A minibinder for a Moraxella Sua5/YciO/YrdC/YwlC family protein

The surface covered by the binder was a patch of helices and adjoining loops on a Sua5/YciO/YrdC/YwlC family protein from Moraxella sp. Tifton1. It mixed nonpolar side chains with polar ones and lysines, and a 67-residue minibinder lay against it with two helices. All structures and outcomes described here were computed, and they are plausible predictions that no experiment has verified.

Target sequence: MQTLYLHPQNPQPRLLKQIANALNDAQLIIYPTQMGYAILSHMNAKNNLHKISTIHQIINTTHHTLLCRSLSEAAQYADINNQQFKIIKNQSNDIARFILSPTKQTPKYLNTKNAIGIHITNHPLTNALIDLLETPVVIHELHHEIIDTTTTYEIQENLSQHIDILVDAGTINPSPLSTKNLIE

Starting binder sequence: SQTKAELKKDMADYQRILANLEKEIQAILDKMKAGTATQDDLDYLDFLLKLYAYQVMLYEEAKAAYQ

Predicted complex (target, then binder):
Amino acid sequence: MQTLYLHPQNPQPRLLKQIANALNDAQLIIYPTQMGYAILSHMNAKNNLHKISTIHQIINTTHHTLLCRSLSEAAQYADINNQQFKIIKNQSNDIARFILSPTKQTPKYLNTKNAIGIHITNHPLTNALIDLLETPVVIHELHHEIIDTTTTYEIQENLSQHIDILVDAGTINPSPLSTKNLIE
Amino acid sequence: SQTKAELKKDMADYQRILANLEKEIQAILDKMKAGTATQDDLDYLDFLLKLYAYQVMLYEEAKAAYQ
Repeated sequence: MQTLYLHPQNPQPRLLKQIANALNDAQLIIYPTQMGYAILSHMNAKNNLHKISTIHQIINTTHHTLLCRSLSEAAQYADINNQQFKIIKNQSNDIARFILSPTKQTPKYLNTKNAIGIHITNHPLTNALIDLLETPVVIHELHHEIIDTTTTYEIQENLSQHIDILVDAGTINPSPLSTKNLIE
Repeated sequence: SQTKAELKKDMADYQRILANLEKEIQAILDKMKAGTATQDDLDYLDFLLKLYAYQVMLYEEAKAAYQ
């Protein structure tokens, strides 16, 4: 596992490019997000799901979740009607995952029983990365009750054999991601 | 790679999606003309216009691949 030290306020452009290239090469990355440190995978890297399954005990998710920069980006991969749009928009200040029906553009391996999770973020470090990728990423939350994710020490101790790159941006308090099912 | 039959089905599906988006967009434009559009209507219109542009791109890509 390689460790990269990313500045939380002034992220180094060359490191962001290296991280984006690693995601494009289907590498698994731990990265600072609005929820704290989380595992990121390229949306098209279906074989990473096997690697994730070997560490399922420390991952806190039941649905595959796409991390998107906007409702418009999310709408490429999830069907969003007028009522769902209003609900998501009115809850834009919440740290939430919305369960929605996938579109044809959603990779099939991410579709679990005709459902996909969408998280809309405006977190500066995540936006900077997704801007370089020009595609959403798959996010897997770490189970903060099982490992301490406020620093990278326990992340490195428990995940170093499973993750290709650890992006360390210092101390980050985890914030829980709520789940709201909007499928009728 | 997709077959011609798959591309033709996708083109029809995208046309159906575009037609539905056009109806939703027009309904908001009619509210604006009547002076009854809310801020929620305007925010949804902005979203629909971006989604429409994306769906046109998908249709044109399928059409190009079919030809």

Each candidate was made from the best design so far and compared with it. The first carried L58V, in the binder's second helix, where Leu58 rested against target Gln105. Predicted binding was improved, and the mutation was kept. Valine still touched Gln105, while binder Tyr14 gained contact with target Lys104 and binder Leu51 with target Ala75. The shorter side chain may have let the helices settle slightly differently against the target.

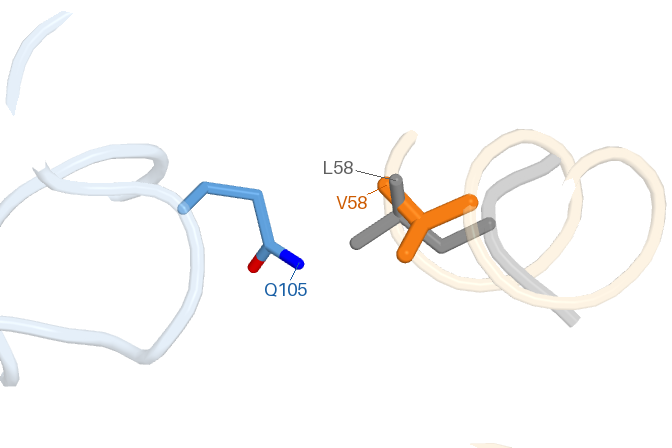
L58V beside target Gln105, with the old side chain in gray, the new one in orange and target residues in blue. These views use one predicted model apiece and draw its polar contacts as dashes; the discussion ignores those that don't recur across predictions.

V58Q exchanged that valine, which lay against target Gln105, for a longer side chain ending in an amide. Predicted binding was greatly reduced, and valine stayed. The binder could no longer be placed on the target with confidence, so there were no new contacts to explain the loss.

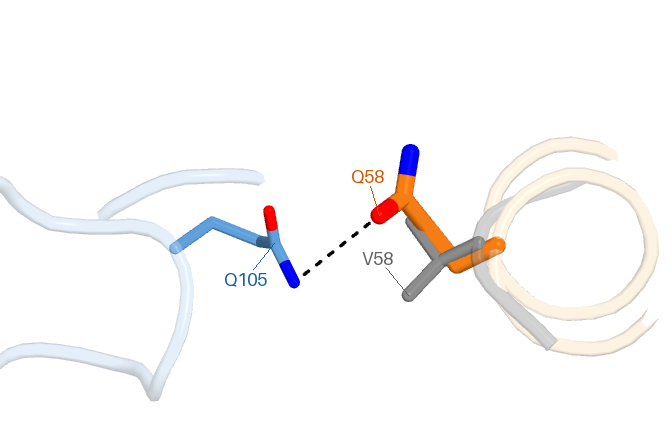
V58Q, shown with target Gln105.

One turn back along the same helix, binder Tyr54 leaned on target Gln76, and Y54T replaced its ring with a small, branched side chain. The mutation was predicted to be very harmful and was discarded. No reliable bound arrangement emerged. Although threonine also has a hydroxyl, it was probably too short to cover the surface that the ring had reached.

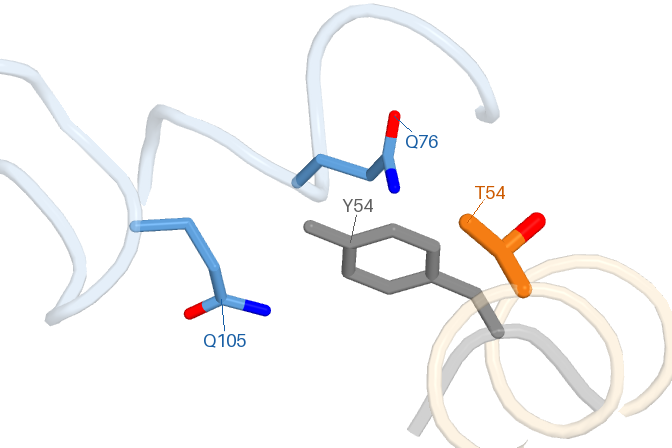
Y54T, with target Gln76 and Gln105.

Binder Phe47, also in the second helix, sat among target Leu71, Ser72, Ala75, Ile80 and Phe85. With the mutation F47K, predicted binding was sharply reduced, and phenylalanine was retained. The candidate had no well-defined position on the target. A likely reason was the cost of stripping water from a charged amine to place it in a mostly nonpolar patch, with target Lys89 nearby.

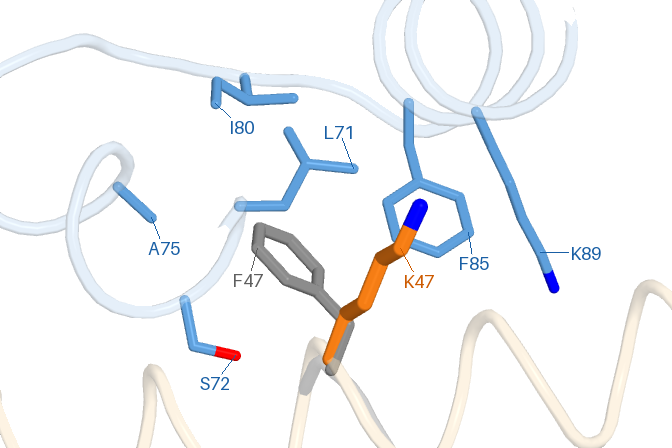
F47K laid onto the earlier design's pose, with target Leu71, Ser72, Ala75, Ile80, Phe85 and Lys89.

V58K put a lysine where binder Val58 touched target Gln105. This was predicted to be harmless but brought no clear gain, so valine remained. Lysine kept the contact with Gln105, although binder Leu51 lost its contact with target Ala75. Since a long, charged residue matched valine while glutamine had fared much worse, neither size nor polarity alone explained the preferences of this position.

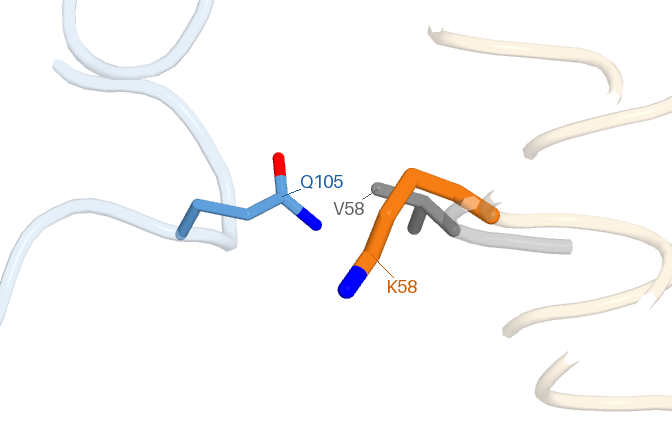
V58K next to target Gln105.

In the binder's first helix, Tyr14 lay against target Lys104 and formed a hydrogen bond with target Gln105. Shortening it through Y14T was predicted to be very harmful, and the tyrosine was kept. The placement of the binder became uncertain. Threonine presumably could neither supply the ring's broad packing surface nor hold its hydroxyl far enough out to reach Gln105.

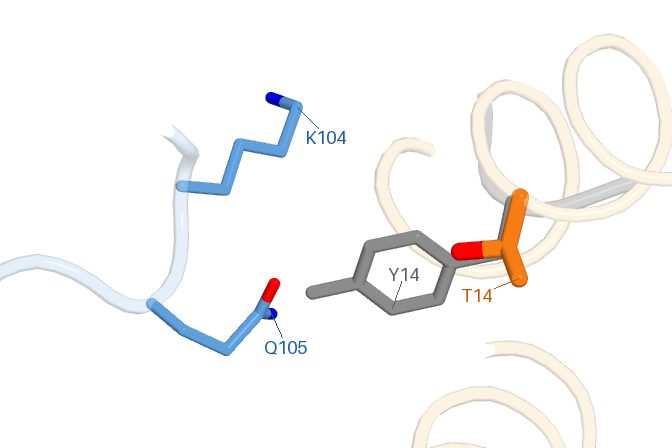
Y14T laid onto the earlier design's pose, with target Lys104 and Gln105.

The next candidate, L51I, moved the branch point of a second-helix side chain that touched target Ala75. Predicted binding was reduced, and leucine stayed. Isoleucine reached target Ser72 as well as Ala75, and binder Tyr54 gained contact with target Gln105, so lost contacts did not account for the result. Branching next to the backbone may have suited this part of the helix less well.

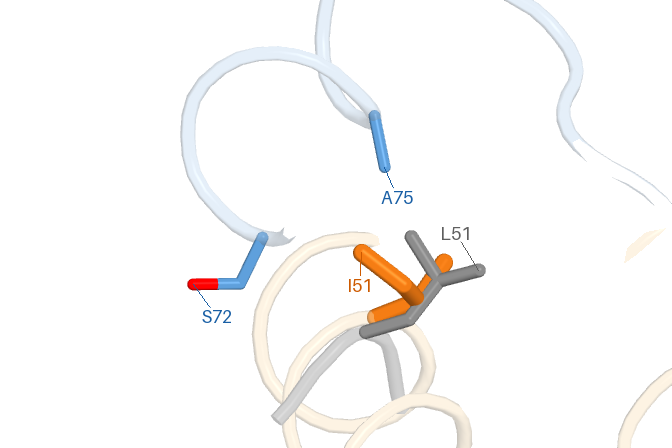
L51I, with target Ser72 and Ala75.

F47W enlarged the binder's ring amid target Leu71, Ser72, Ala75, Ile80 and Phe85. The mutation was predicted to be harmful and was not adopted. The binder took up a different pose, in which Trp47 touched target Leu6, Pro8, Asp168, Ala169 and Gly170 and formed a hydrogen bond with Asp168. The move suggested that the indole was too bulky for the original site.

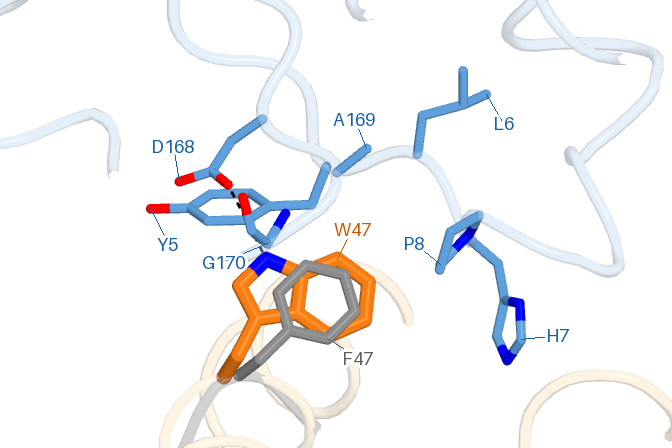
F47W with the old binder laid onto the new pose, showing target Tyr5 to Pro8 and Asp168 to Gly170.

F47N offered the same patch, around target Leu71 and Phe85, a small amide in place of the phenyl ring. Predicted binding was greatly reduced, leaving the best design so far as it was. No convincing complex was obtained. Asparagine probably left the nonpolar surface poorly covered while bringing polar groups that had few partners there.

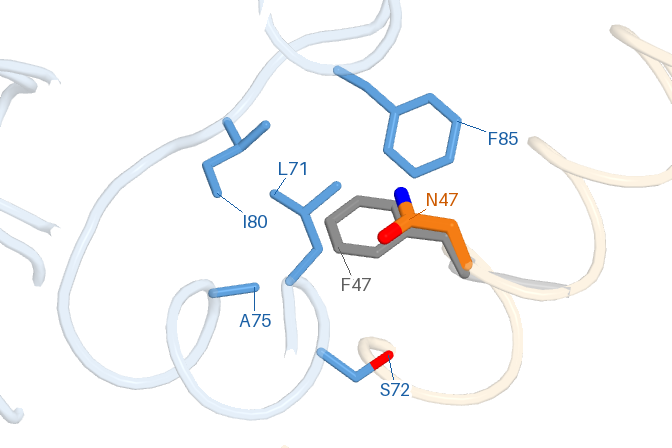
F47N laid onto the earlier design's pose, with target Leu71, Ser72, Ala75, Ile80 and Phe85.

Y54F removed only the hydroxyl from the binder ring that rested on target Gln76. The change was predicted to be helpful, and L58V+Y54F became the best design so far. Phe54 touched both Gln76 and Gln105 of the target. Taken with the threonine result, this suggested that the ring was the useful part of tyrosine. Glutamine is polar, but its methylene groups and flat amide can both pack against an aromatic face.

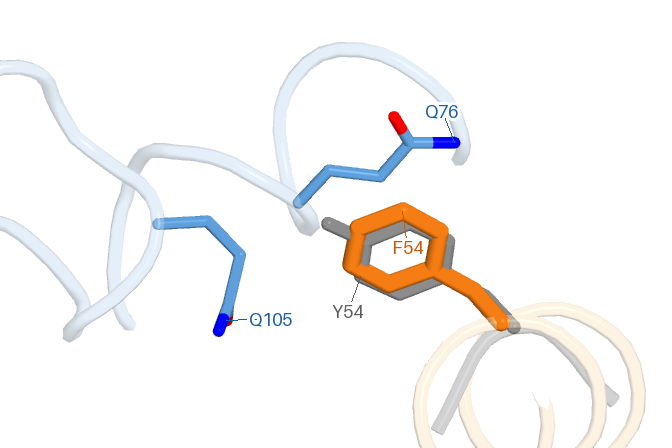
Y54F, with target Gln76 and Gln105.

On that background, F47M substituted a flexible thioether for the ring that contacted target Leu71, Ser72, Ala75, Ile80 and Phe85. Predicted binding was greatly improved, and the mutation was carried forward. Met47 kept all these neighbors except Ile80, whose backbone now formed a hydrogen bond with binder Tyr44. Binder Ile17 also came against target Lys104, and binder Leu51 against target Gln76. Methionine probably preserved the nonpolar character that lysine and asparagine lacked, while adapting to the surface more readily than either aromatic residue.

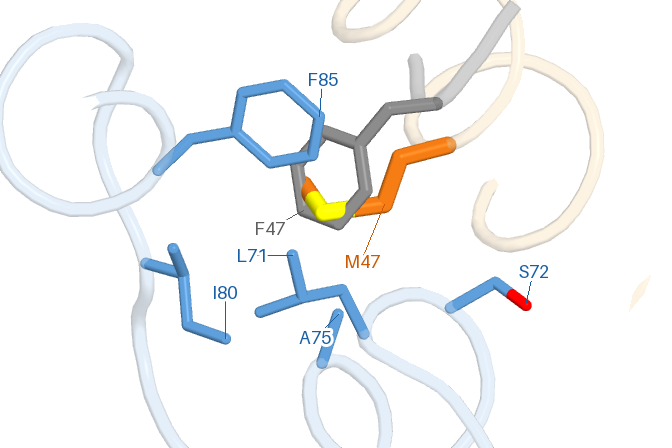
F47M among target Leu71, Ser72, Ala75, Ile80 and Phe85.

Binder Asp10, in the first helix, lay against target Lys104 and formed a salt bridge with it. D10S, which removed the charge and shortened the side chain, was predicted to be very harmful and was dropped. The candidate could not be docked with any certainty. The charge pair was probably an important anchor, one that nearby binder Asp13 could not replace with its own bridge to Lys104.

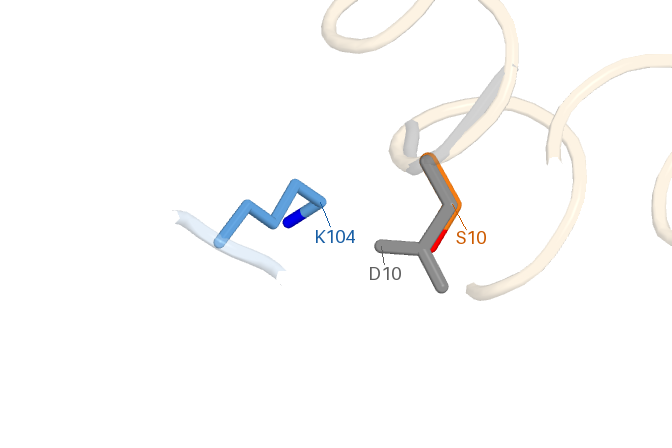
D10S laid onto the earlier design's pose, with target Lys104.

D40E lengthened an acidic side chain near the start of the binder's second helix. Asp40 had paired with target Lys89 in the starting design, but by now rested against target Lys86. Predicted binding was strongly reduced, so aspartate stayed. The binder shifted, Glu40 found no lasting partner, and binder Asp43 lost its salt bridge to Lys89. With the charge conserved, the likely cause was the added length.

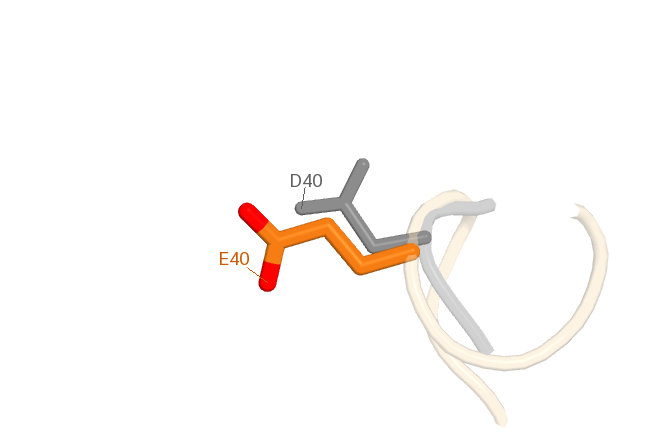
D40E with the old binder laid onto the new pose and no target residue close enough to be drawn.

In F54N, an amide replaced the binder ring that lay against target Gln76 and Gln105. This mutation was predicted to be very harmful, and Phe54 was retained. Asn54 still touched Gln76, and both it and binder Gln55 formed hydrogen bonds with target Gln105, while binder Lys9 came close to the like charge of target Lys104. The new hydrogen bonds, which would compete with water, apparently did not make up for the lost ring and the possible repulsion.

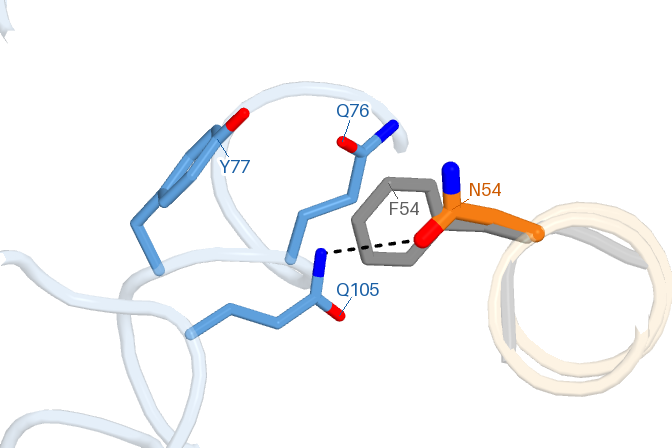
F54N, with target Gln76, Tyr77 and Gln105.

Binder Asp41, early in the second helix, only grazed target Asn82. When D41Q made it longer and neutral, predicted binding was greatly reduced, and the candidate was set aside. The binder adopted another pose, with Gln41 making no consistent contact with the target. The faint original contact did not explain so large an effect.

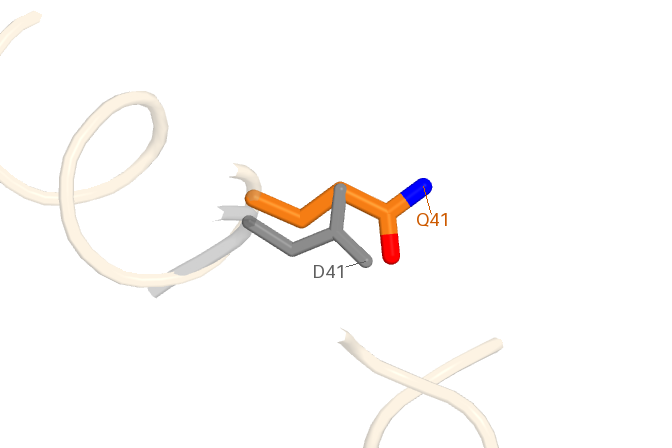
D41Q with the old binder laid onto the new pose and no target residue near enough to show.

D41M placed a nonpolar side chain at the same position, where aspartate brushed target Asn82. It too was predicted to be very harmful, and aspartate remained. The pose again changed, and Met41 had no stable partner on the target. Both replacements removed a short, negatively charged side chain, which may have stabilized the start of the helix or favored this lysine-bearing surface from a distance.

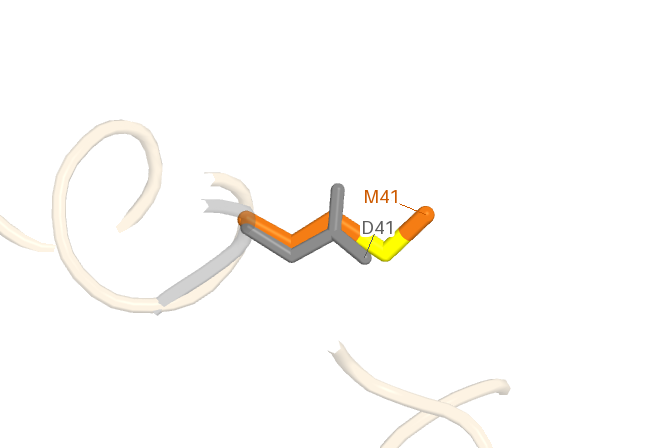
D41M with the old binder laid onto the new pose and no target residue within drawing range.

The best design overall was L58V+Y54F+F47M. Its interface was modelled with confidence, and its predicted binding was greatly improved over that of the starting design.

Final binder sequence: SQTKAELKKDMADYQRILANLEKEIQAILDKMKAGTATQDDLDYLDMLLKLYAFQVMVYEEAKAAYQ

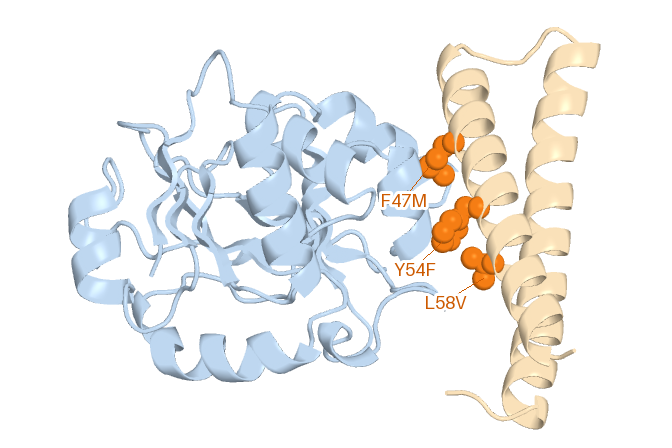
The whole final complex, with the target in pale blue, the binder in pale orange and the side chains of Met47, Phe54 and Val58 as orange spheres.

The predictions favored a flexible, nonpolar side chain at binder position 47, facing target Leu71, Ser72, Ala75 and Phe85. Methionine served better than phenylalanine, whereas tryptophan, lysine and asparagine were choices to avoid. Further along the helix, they favored leucine over isoleucine at position 51, and a phenyl ring at position 54 against target Gln76 and Gln105, where small polar residues fared badly. Position 58 followed no simple rule, with valine and lysine about equal, leucine behind valine and glutamine much worse.

Around this packing, the predictions favored keeping binder Asp10 as a charged partner for target Lys104, and binder Tyr14 as a ring and hydroxyl spanning target Lys104 and Gln105. They also favored aspartate at binder positions 40 and 41, where every replacement tried disturbed the pose despite the modest original contacts. The salt bridges from binder Asp13 and Asp43 to target Lys104 and Lys89, respectively, and the hydrogen bonds from binder Tyr44 to the target backbone at Ile80 and Asn82 were also part of the modelled interface, although no mutation tested those residues directly.